The problem at this site is how to cover a long, largely hydrophobic surface, bordered by charged side chains, without crowding it or burying polar groups that have no partner. The target is a winged helix-turn-helix transcriptional regulator from an unclassified Bradyrhizobium, and the binder is a 68-residue minibinder that meets it with two helices. Every structure and outcome here is a computer prediction, not a measurement.

Target sequence: MRFGDLRERLGDVSPALLTDRLNALIEAGVVQRAVLPAPFNAQVYELTETGRAIQPAIRELIRWGGRFLFPMRKGEAFEPDWVLLALEAIARRTAVPQCRIGLRIPYPGGSAGFIIEGGSEGTRIAKGQSSGIAAIEAQFDILLQILGRHLPLDEAVASGAAKIEGSSQTLRRLPSLFELATAKR

Starting binder: HGKITPEELNNLYYQLFVSAIKVASALRDVQDGDGKDANEKIMKLVIALDPLAKVLAKFYEVFKDAMQ

Structure prediction before any mutation:
């Protein structure tokens, strides 16, 4: 696939700008050219091992930026897909305790539901409403504080910052399902 | 000019959060690829990196000014 063809599929990005950015990433050793194996046998661009190593840094930027953004201000649009992506970005990829936990995030105009599953391959998150399992409801910034071990679950419940259903013992496992760096106090 | 307001700083945090999430999403798509849309996924990542880089450059200027 030619570079110009990709531009048409990706919208109004300047071809010169995109080429310049791509070349800079290749020169930096973040992106490389490769030939896909059969049956494709096409020349493509891919991330190098160095390029893939950026993921932990991106997780830290999400956590850091999130600390100052929430609670959401009145009139700001809520995007459940961003919450899903943020949670996936900090989810553990190694074995964690087997559990299922419901998560509800209220926002102006509604509530977003998620189901968190811990297991031998790590933590998985999907959009969905929970029923009959342990669940927690809180603003997203409160959830990040709990996941980062800056706010104990019991304190969040006592203050009314979080509401829970079902086993609190199960919900206390929630921070162990995620990989979130400890922030300075 | 040169002094950032609390409102401008908070908007910069918002831009950082959103741009970082978009980069994380693009990285995930590249990793999950089976090769068919590889170039499209890489180009989406390249596009997503630009807003993040701009936000980080702005933070650098803010911190540099605060240190003077």
């Amino acid at each position: 696939m030619r570079f110009g063809d990709l531009r048409e599929r990706l919208g109004d990005v300047s071809p010169a700008l995109l080429t310049d950015r791509l070349n800079a990433l290749i020169e930096a050793g973040v992106v490389q050219r490769a030939v896909l194996p059969a049956p494709f046998n096409a020349q493509v661009y891919e991330l190098t091992e160095t390029g893939r190593a950026i993921q932990p840094a991106i997780r830290e930027l999400i956590r850091w930026g999130g600390r100052f953004l929430f609670p959401m201000r009145k009139g700001e649009a809520f995007e459940p897909d961003w919450v899903l992506l943020a949670l996936e970005a900090i989810a553990r990829r190694t074995a964690v305790p087997q559990c299922r936990i419901g998560l509800r995030i209220p926002y102006p105009g509604g509530s977003a539901g998620f189901i968190i599953e811990g297991g031998s391959e790590g933590t998985r998150i999907a959009k969905g409403q929970s029923s009959g399992i342990a669940a927690i409801e809180a603003q997203f910034d409160i959830l990040l504080q709990i996941l980062g071990r800056h706010l104990p679950l019991d304190e969040a419940v006592a203050s009314g910052a979080a509401k829970i259903e079902g086993s609190s013992q199960t919900l206390r496992r929630l921070p162990s399902l995620f990989e979130l760096a400890t922030a300075k106090r | 000019h040169g002094k950032i307001t609390p409102e401008e700083l908070n908007n910069l945090y918002y831009q950082l959060f959103v741009s970082a999430i978009k980069v994380a999403s693009a990285l995930r798509d590249v990793q999950d690829g089976d090769g068919k849309d590889a170039n499209e996924k890489i180009m989406k990542l390249v596009i997503a990196l630009d807003p993040l880089a701009k936000v980080l450059a702005k933070f650098y200027e803010v911190f540099k000014d605060a240190m003077q």

Each candidate carries substitutions in the binder and is compared with the parent sequence, the best design up to that point.

## Candidate 1

L27E with E40D is predicted to make the binder less sticky toward the target. Binder L27 lies against target I54 and Q55; glutamate trades I54 for L47, bringing charge to a greasy patch. The shorter D40 loses the salt bridge to target R9. Either could hurt.

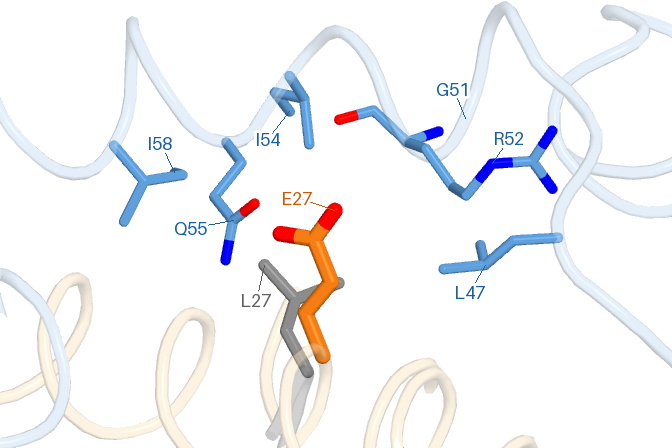
L27E near target L47, I54 and Q55, with the old side chain gray, the new one orange and target residues blue. In every panel, a dashed line is a polar contact in that particular model; only those that persist from model to model count as bonds in the text.

## Candidate 2

Predicted binding after N11E, A20S and G35F is better than the parent's, and all three are carried forward. Serine settles against target L61 and I62, which alanine only grazed. In the binder's loop, F35 gives target L36 a ring to rest on, while E11 finds no steady partner. Added packing plausibly helps, though no substitution is isolated.

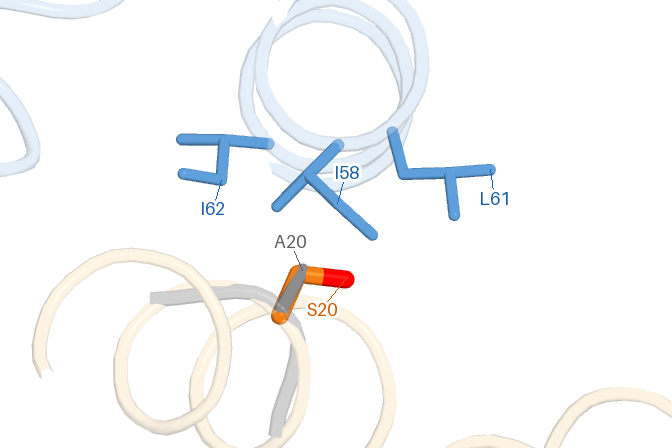
A20S beside target I58, L61 and I62.

## Candidate 3

Under S20I and I21W, computed affinity falls. I20 keeps serine's neighbors. W21 gives up target L85, reaches L69 and A86, and hydrogen-bonds to the W82 backbone. However, binder F17 loses target I62, G66 and F78, suggesting that the added bulk displaces it.

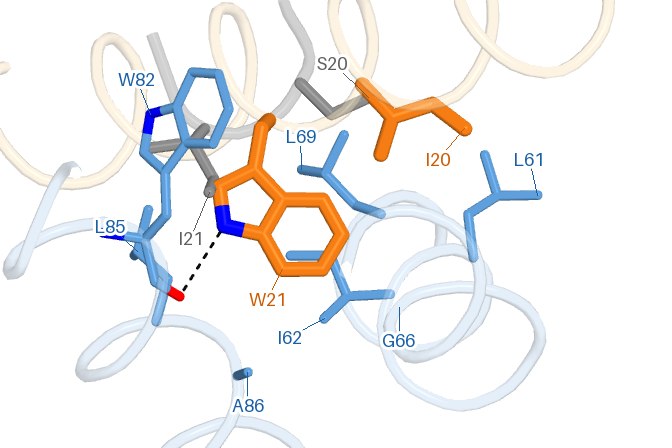
I21W and S20I among target L61, I62, L69 and W82.

## Candidate 4

R28K with Q31M leaves predicted stickiness about the same, so the parent stays. Lysine loses arginine's salt bridge to target E88. Methionine replaces a hydrogen bond to target Q55 with packing. A new salt bridge between binder E40 and target R9 may compensate.

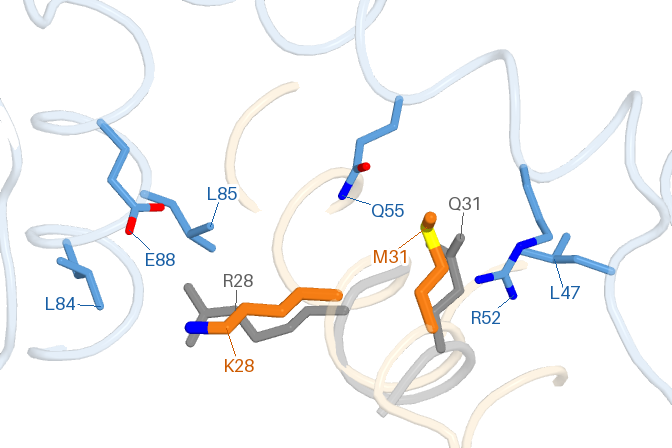
Q31M and R28K near target R52, Q55, L85 and E88.

## Candidate 5

After Q31L alone, modelled binding is on par with the parent's, and the substitution is not kept. Leucine lies against target R52 and Q55, without glutamine's L47 contact or its hydrogen bond to Q55. That bond appears replaceable by nonpolar contact.

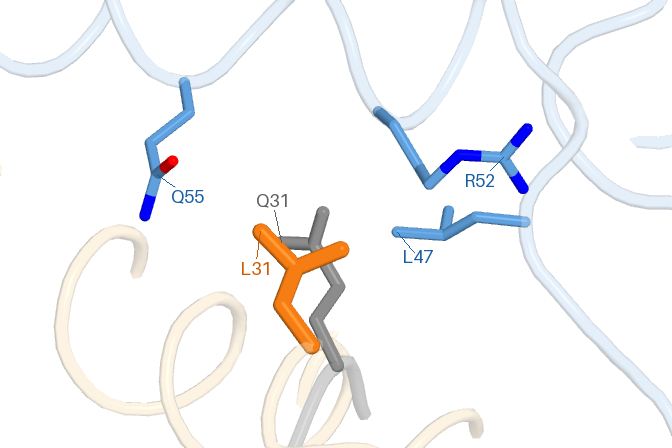
Q31L beside target L47, R52 and Q55.

## Candidate 6

With I21W, V46W and D50Y, expected affinity drops sharply. In the parent, binder I21 fits against target I62, W82 and L85, binder V46 meets target L18, R21 and L25, and binder D50 pairs with target R21. Three large rings may overfill these spaces, but the candidate has no reliable pose to confirm it.

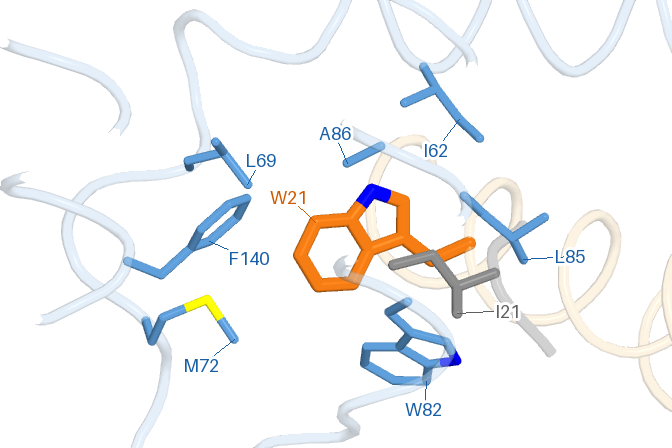
I21W among target I62, W82 and L85.

## Candidate 7

S20L renders the binder far less sticky in the prediction. Leucine trades target I62 for I58, while binder L16, F17 and R28 lose target W64, F78 and L85, respectively. This single substitution suggests that position 20 has little room, however well leucine matches its neighbors chemically.

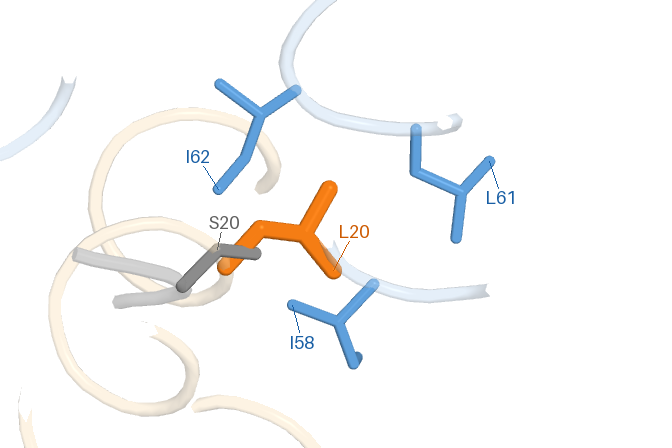
S20L against target I58, L61 and I62.

## Candidate 8

Computed binding after S25D, L49I and L52T is worse than the parent's. D25 presses a carboxylate against target W82 and L85, where serine only brushed L85. I49 and T52 retreat from target L25 and L61, which the leucines covered. Both charge burial and lost packing could contribute.

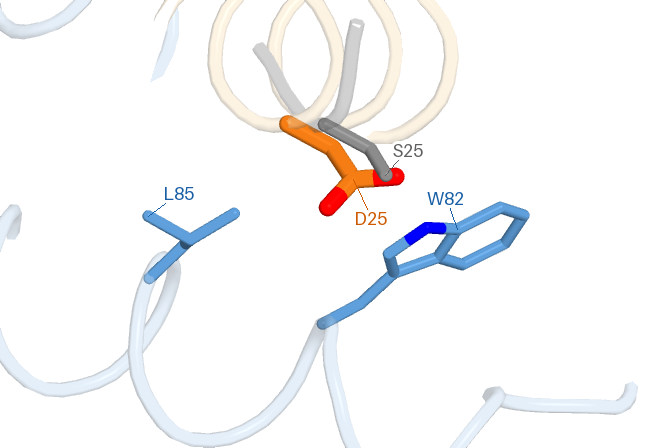
S25D next to target W82 and L85.

## Candidate 9

Under Y13E, I21N and N39L, predicted affinity falls steeply. No pose is trustworthy, so we can only consider what is removed: binder Y13's ring against target W64 and F68, binder I21's nonpolar packing, and binder N39's hydrogen bond to the target Y45 backbone, which a leucine side chain cannot make.

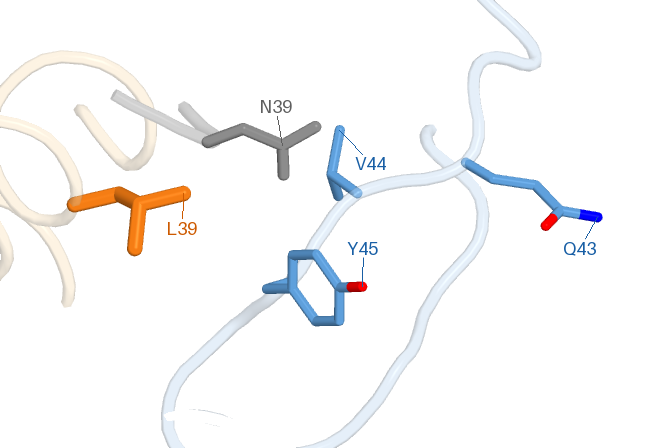
N39L near target Q43, V44 and Y45, with the variant laid onto the earlier design's pose.

## Candidate 10

I21S with I42M makes the binder stickier in the prediction, and this becomes the parent sequence. The longer, flexible M42 keeps target Y45, E46 and L47 and adds V31. S21 retains target W82, exchanging I62 and L85 for A86. Binder F17 now reaches target F140 and L144, perhaps because its smaller neighbor leaves room. The credit cannot be divided.

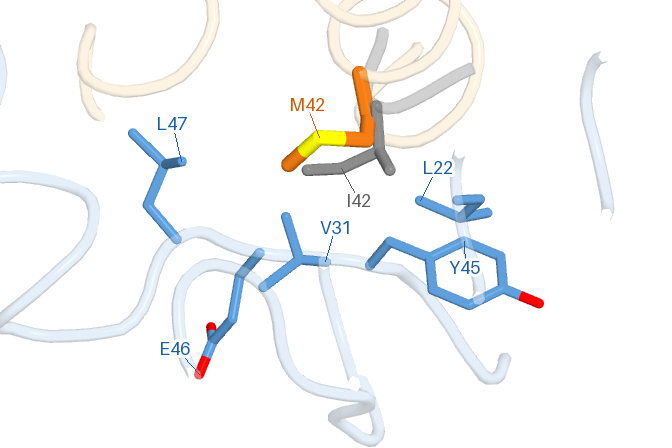
I42M among target V31, Y45, E46 and L47.

## Candidate 11

After Y13W, K22G and E40Q, expected binding is far worse than the parent's. W13 adds target L69 to tyrosine's contacts, but binder N10 loses hydrogen bonds to the target F68 and F70 backbone. G22 abandons target W82 and may loosen the first helix. Neither residue at binder position 40 has a steady partner.

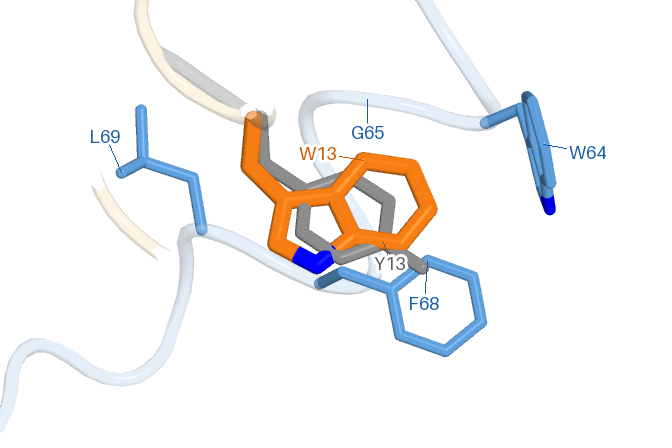
Y13W near target W64, F68 and L69, with the old binder laid onto the new pose.

## Candidate 12

With S20V, R28Q and L49F, modelled affinity moves far downward. V20 adds target I58, again putting bulk where space seems scarce. Neutral Q28 forfeits the salt bridge to target E88, and F49 swings from target L25 to I54. Binder N10 also loses two backbone hydrogen bonds.

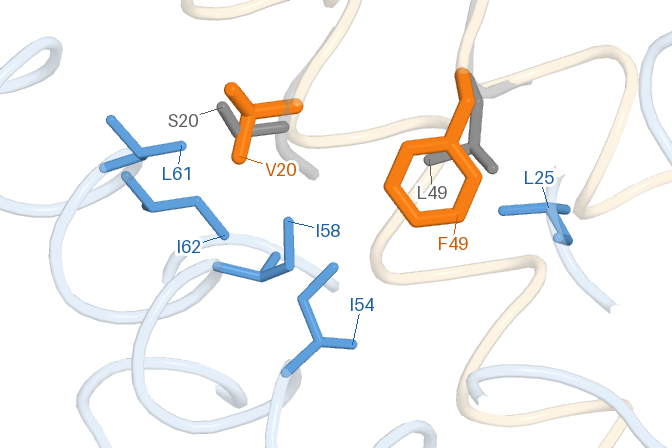
S20V and L49F near target L25, I54, L61 and I62.

## Candidate 13

Y14V, Q31I and K44N leave the binder about as sticky as before in the prediction, so the parent stands. V14 holds target L69 but loses tyrosine's reach to M72 and E76. I31 adds target Q55 to glutamine's L47 and R52 contacts. Binder position 44 has no steady contact either way.

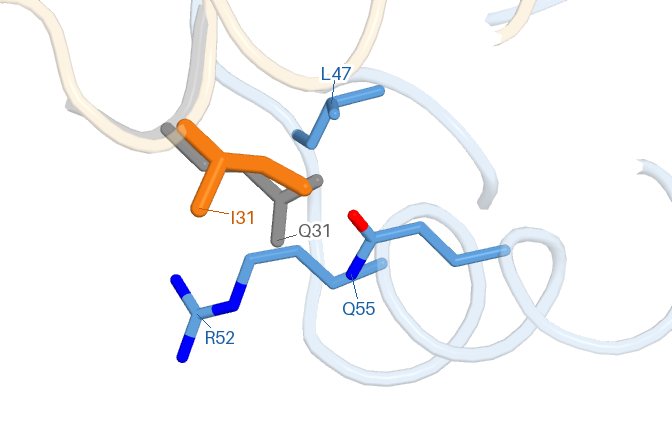
Q31I among target L47, R52 and Q55.

## Candidate 14

Predicted binding after Q31I alone is better than the parent's, and it is carried forward. Glutamine no longer hydrogen-bonds to target Q55 in this parent, so isoleucine sacrifices little while covering target L47, R52 and Q55. Unlike leucine or methionine in an earlier parent, it retains L47, which may explain its advantage. By inference, Y14V and K44N together cancelled this gain in the previous candidate.

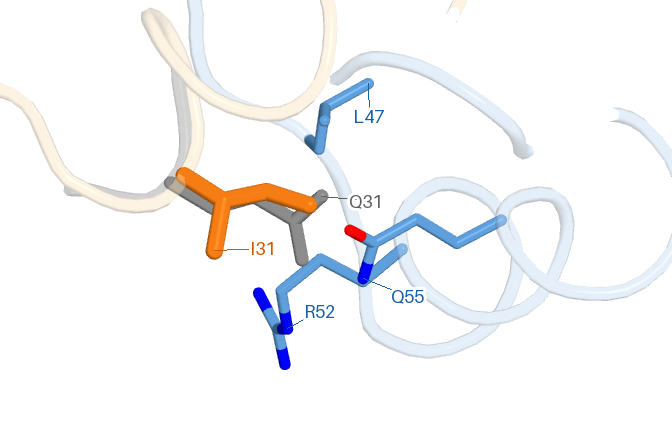
Q31I beside target L47, R52 and Q55.

## Candidate 15

Under N10R, L49F and L52Y, computed affinity declines greatly. Binder N10 hydrogen-bonds along the target backbone from F68 to P71; arginine keeps only the F68 and L69 bonds. It pairs with target E76 but approaches the like-charged R73, which loses its salt bridge to binder E11. F49 has no steady contact, and Y52 shifts from target L61 to I58.

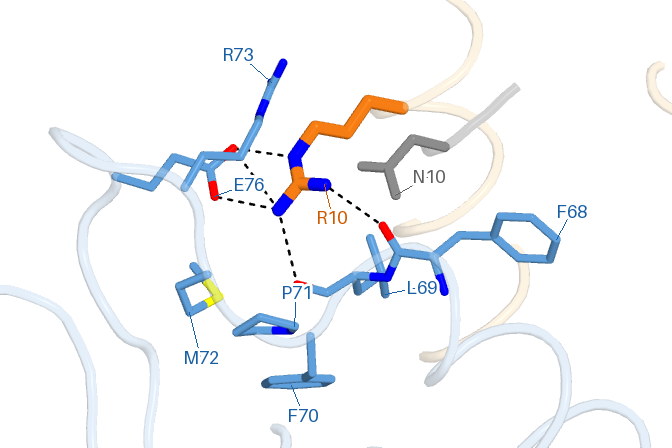
N10R along target F68 to R73, and E76.

## Candidate 16

F17M, L27Y and L56H are predicted to render the binder much less sticky. Methionine keeps target I62, G65 and L69 but loses G66, A86, F140 and L144, apparently underfilling the ring's pocket. Y27 hydrogen-bonds to the target G51 backbone but leaves I54 and Q55. H56 loses leucine's faint contact with target L61.

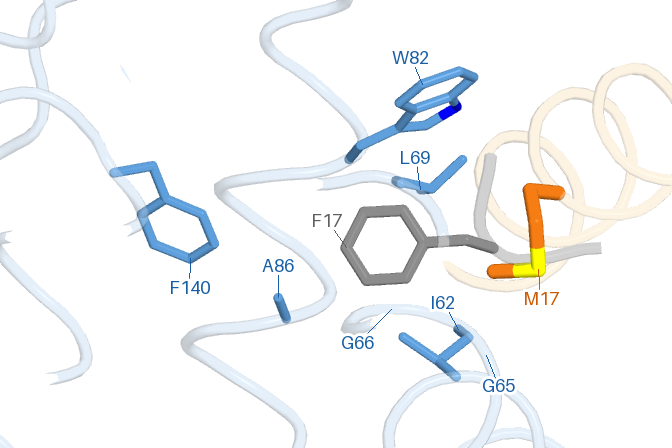
F17M among target I62, L69, A86 and F140.

## Candidate 17

Modelled binding after E11A, F17K and E40K is far worse than the parent's. K17 turns toward target E76 to form a salt bridge, vacating most of the hydrophobic pocket. A11 and K40 lose the salt bridges to target R73 and R9. One new ion pair seemingly cannot repay these losses.

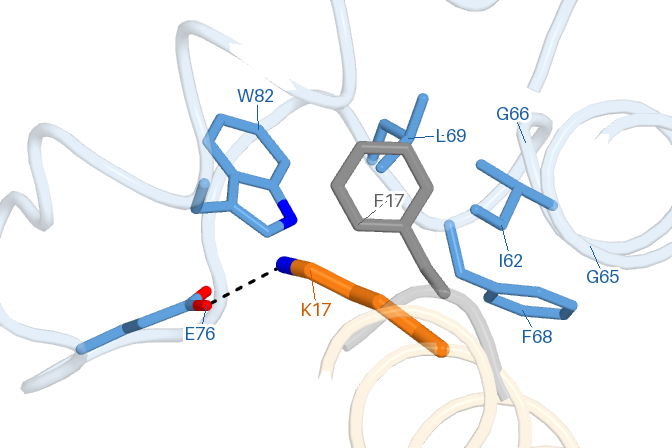
F17K near target I62, L69, E76 and W82.

## Candidate 18

With S25L and L52D, expected affinity drops a long way. Binder S25 sits against target W82 and L85, where leucine may be too large, and D52 replaces a leucine touching target L61 with a charge. Without a dependable pose, both explanations remain conjecture.

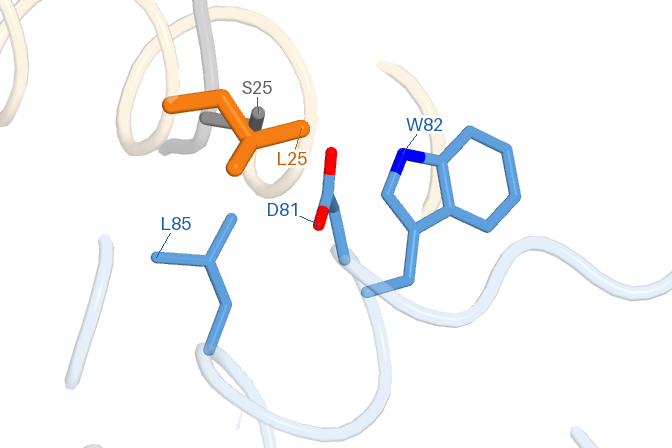
S25L beside target D81, W82 and L85.

## What the predictions favor

The best design is candidate 14, which carries N11E, A20S, I21S, Q31I, G35F and I42M and is predicted to bind far better than the starting binder.

Final binder: HGKITPEELNELYYQLFVSSSKVASALRDVIDGDFKDANEKMMKLVIALDPLAKVLAKFYEVFKDAMQ

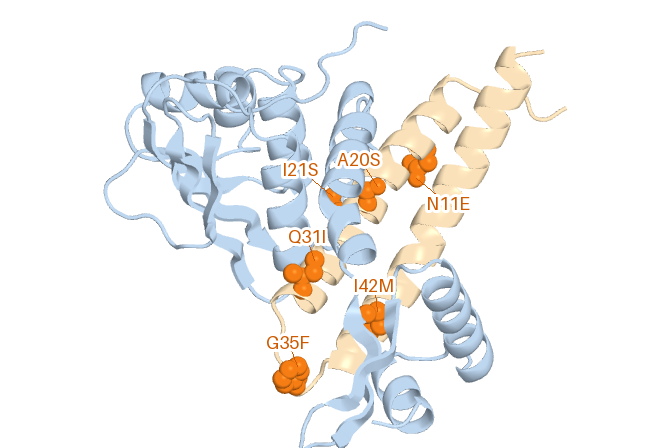
The whole final complex, with the target pale blue, the binder pale orange and side chains that differ from the start as orange spheres.

On the binder's first helix, the predictions favor aromatic F17 in the pocket lined by target I62, L69, F140 and L144, with Y13 against target W64 and F68. Small residues suit binder positions 20, 21 and 25, while L27 and I31 cover the stretch around target L47 and Q55. In the binder's loop and second helix, F35, M42, M43, V46 and L52 supply nonpolar packing, although M43 is never varied.

Polar side chains are favored where they have partners. Binder N10 and N39 bond to target backbone, and binder E11, R28, E40 and D50 pair with target R73, E88, R9 and R21, respectively.

The predictions disfavor bulk at binder positions 20 and 21, loss of the ring at 17, and charge against hydrophobic patches. Only S20L and Q31I change the predicted outcome as single substitutions, so the other preferences are inferred from combinations and contacts.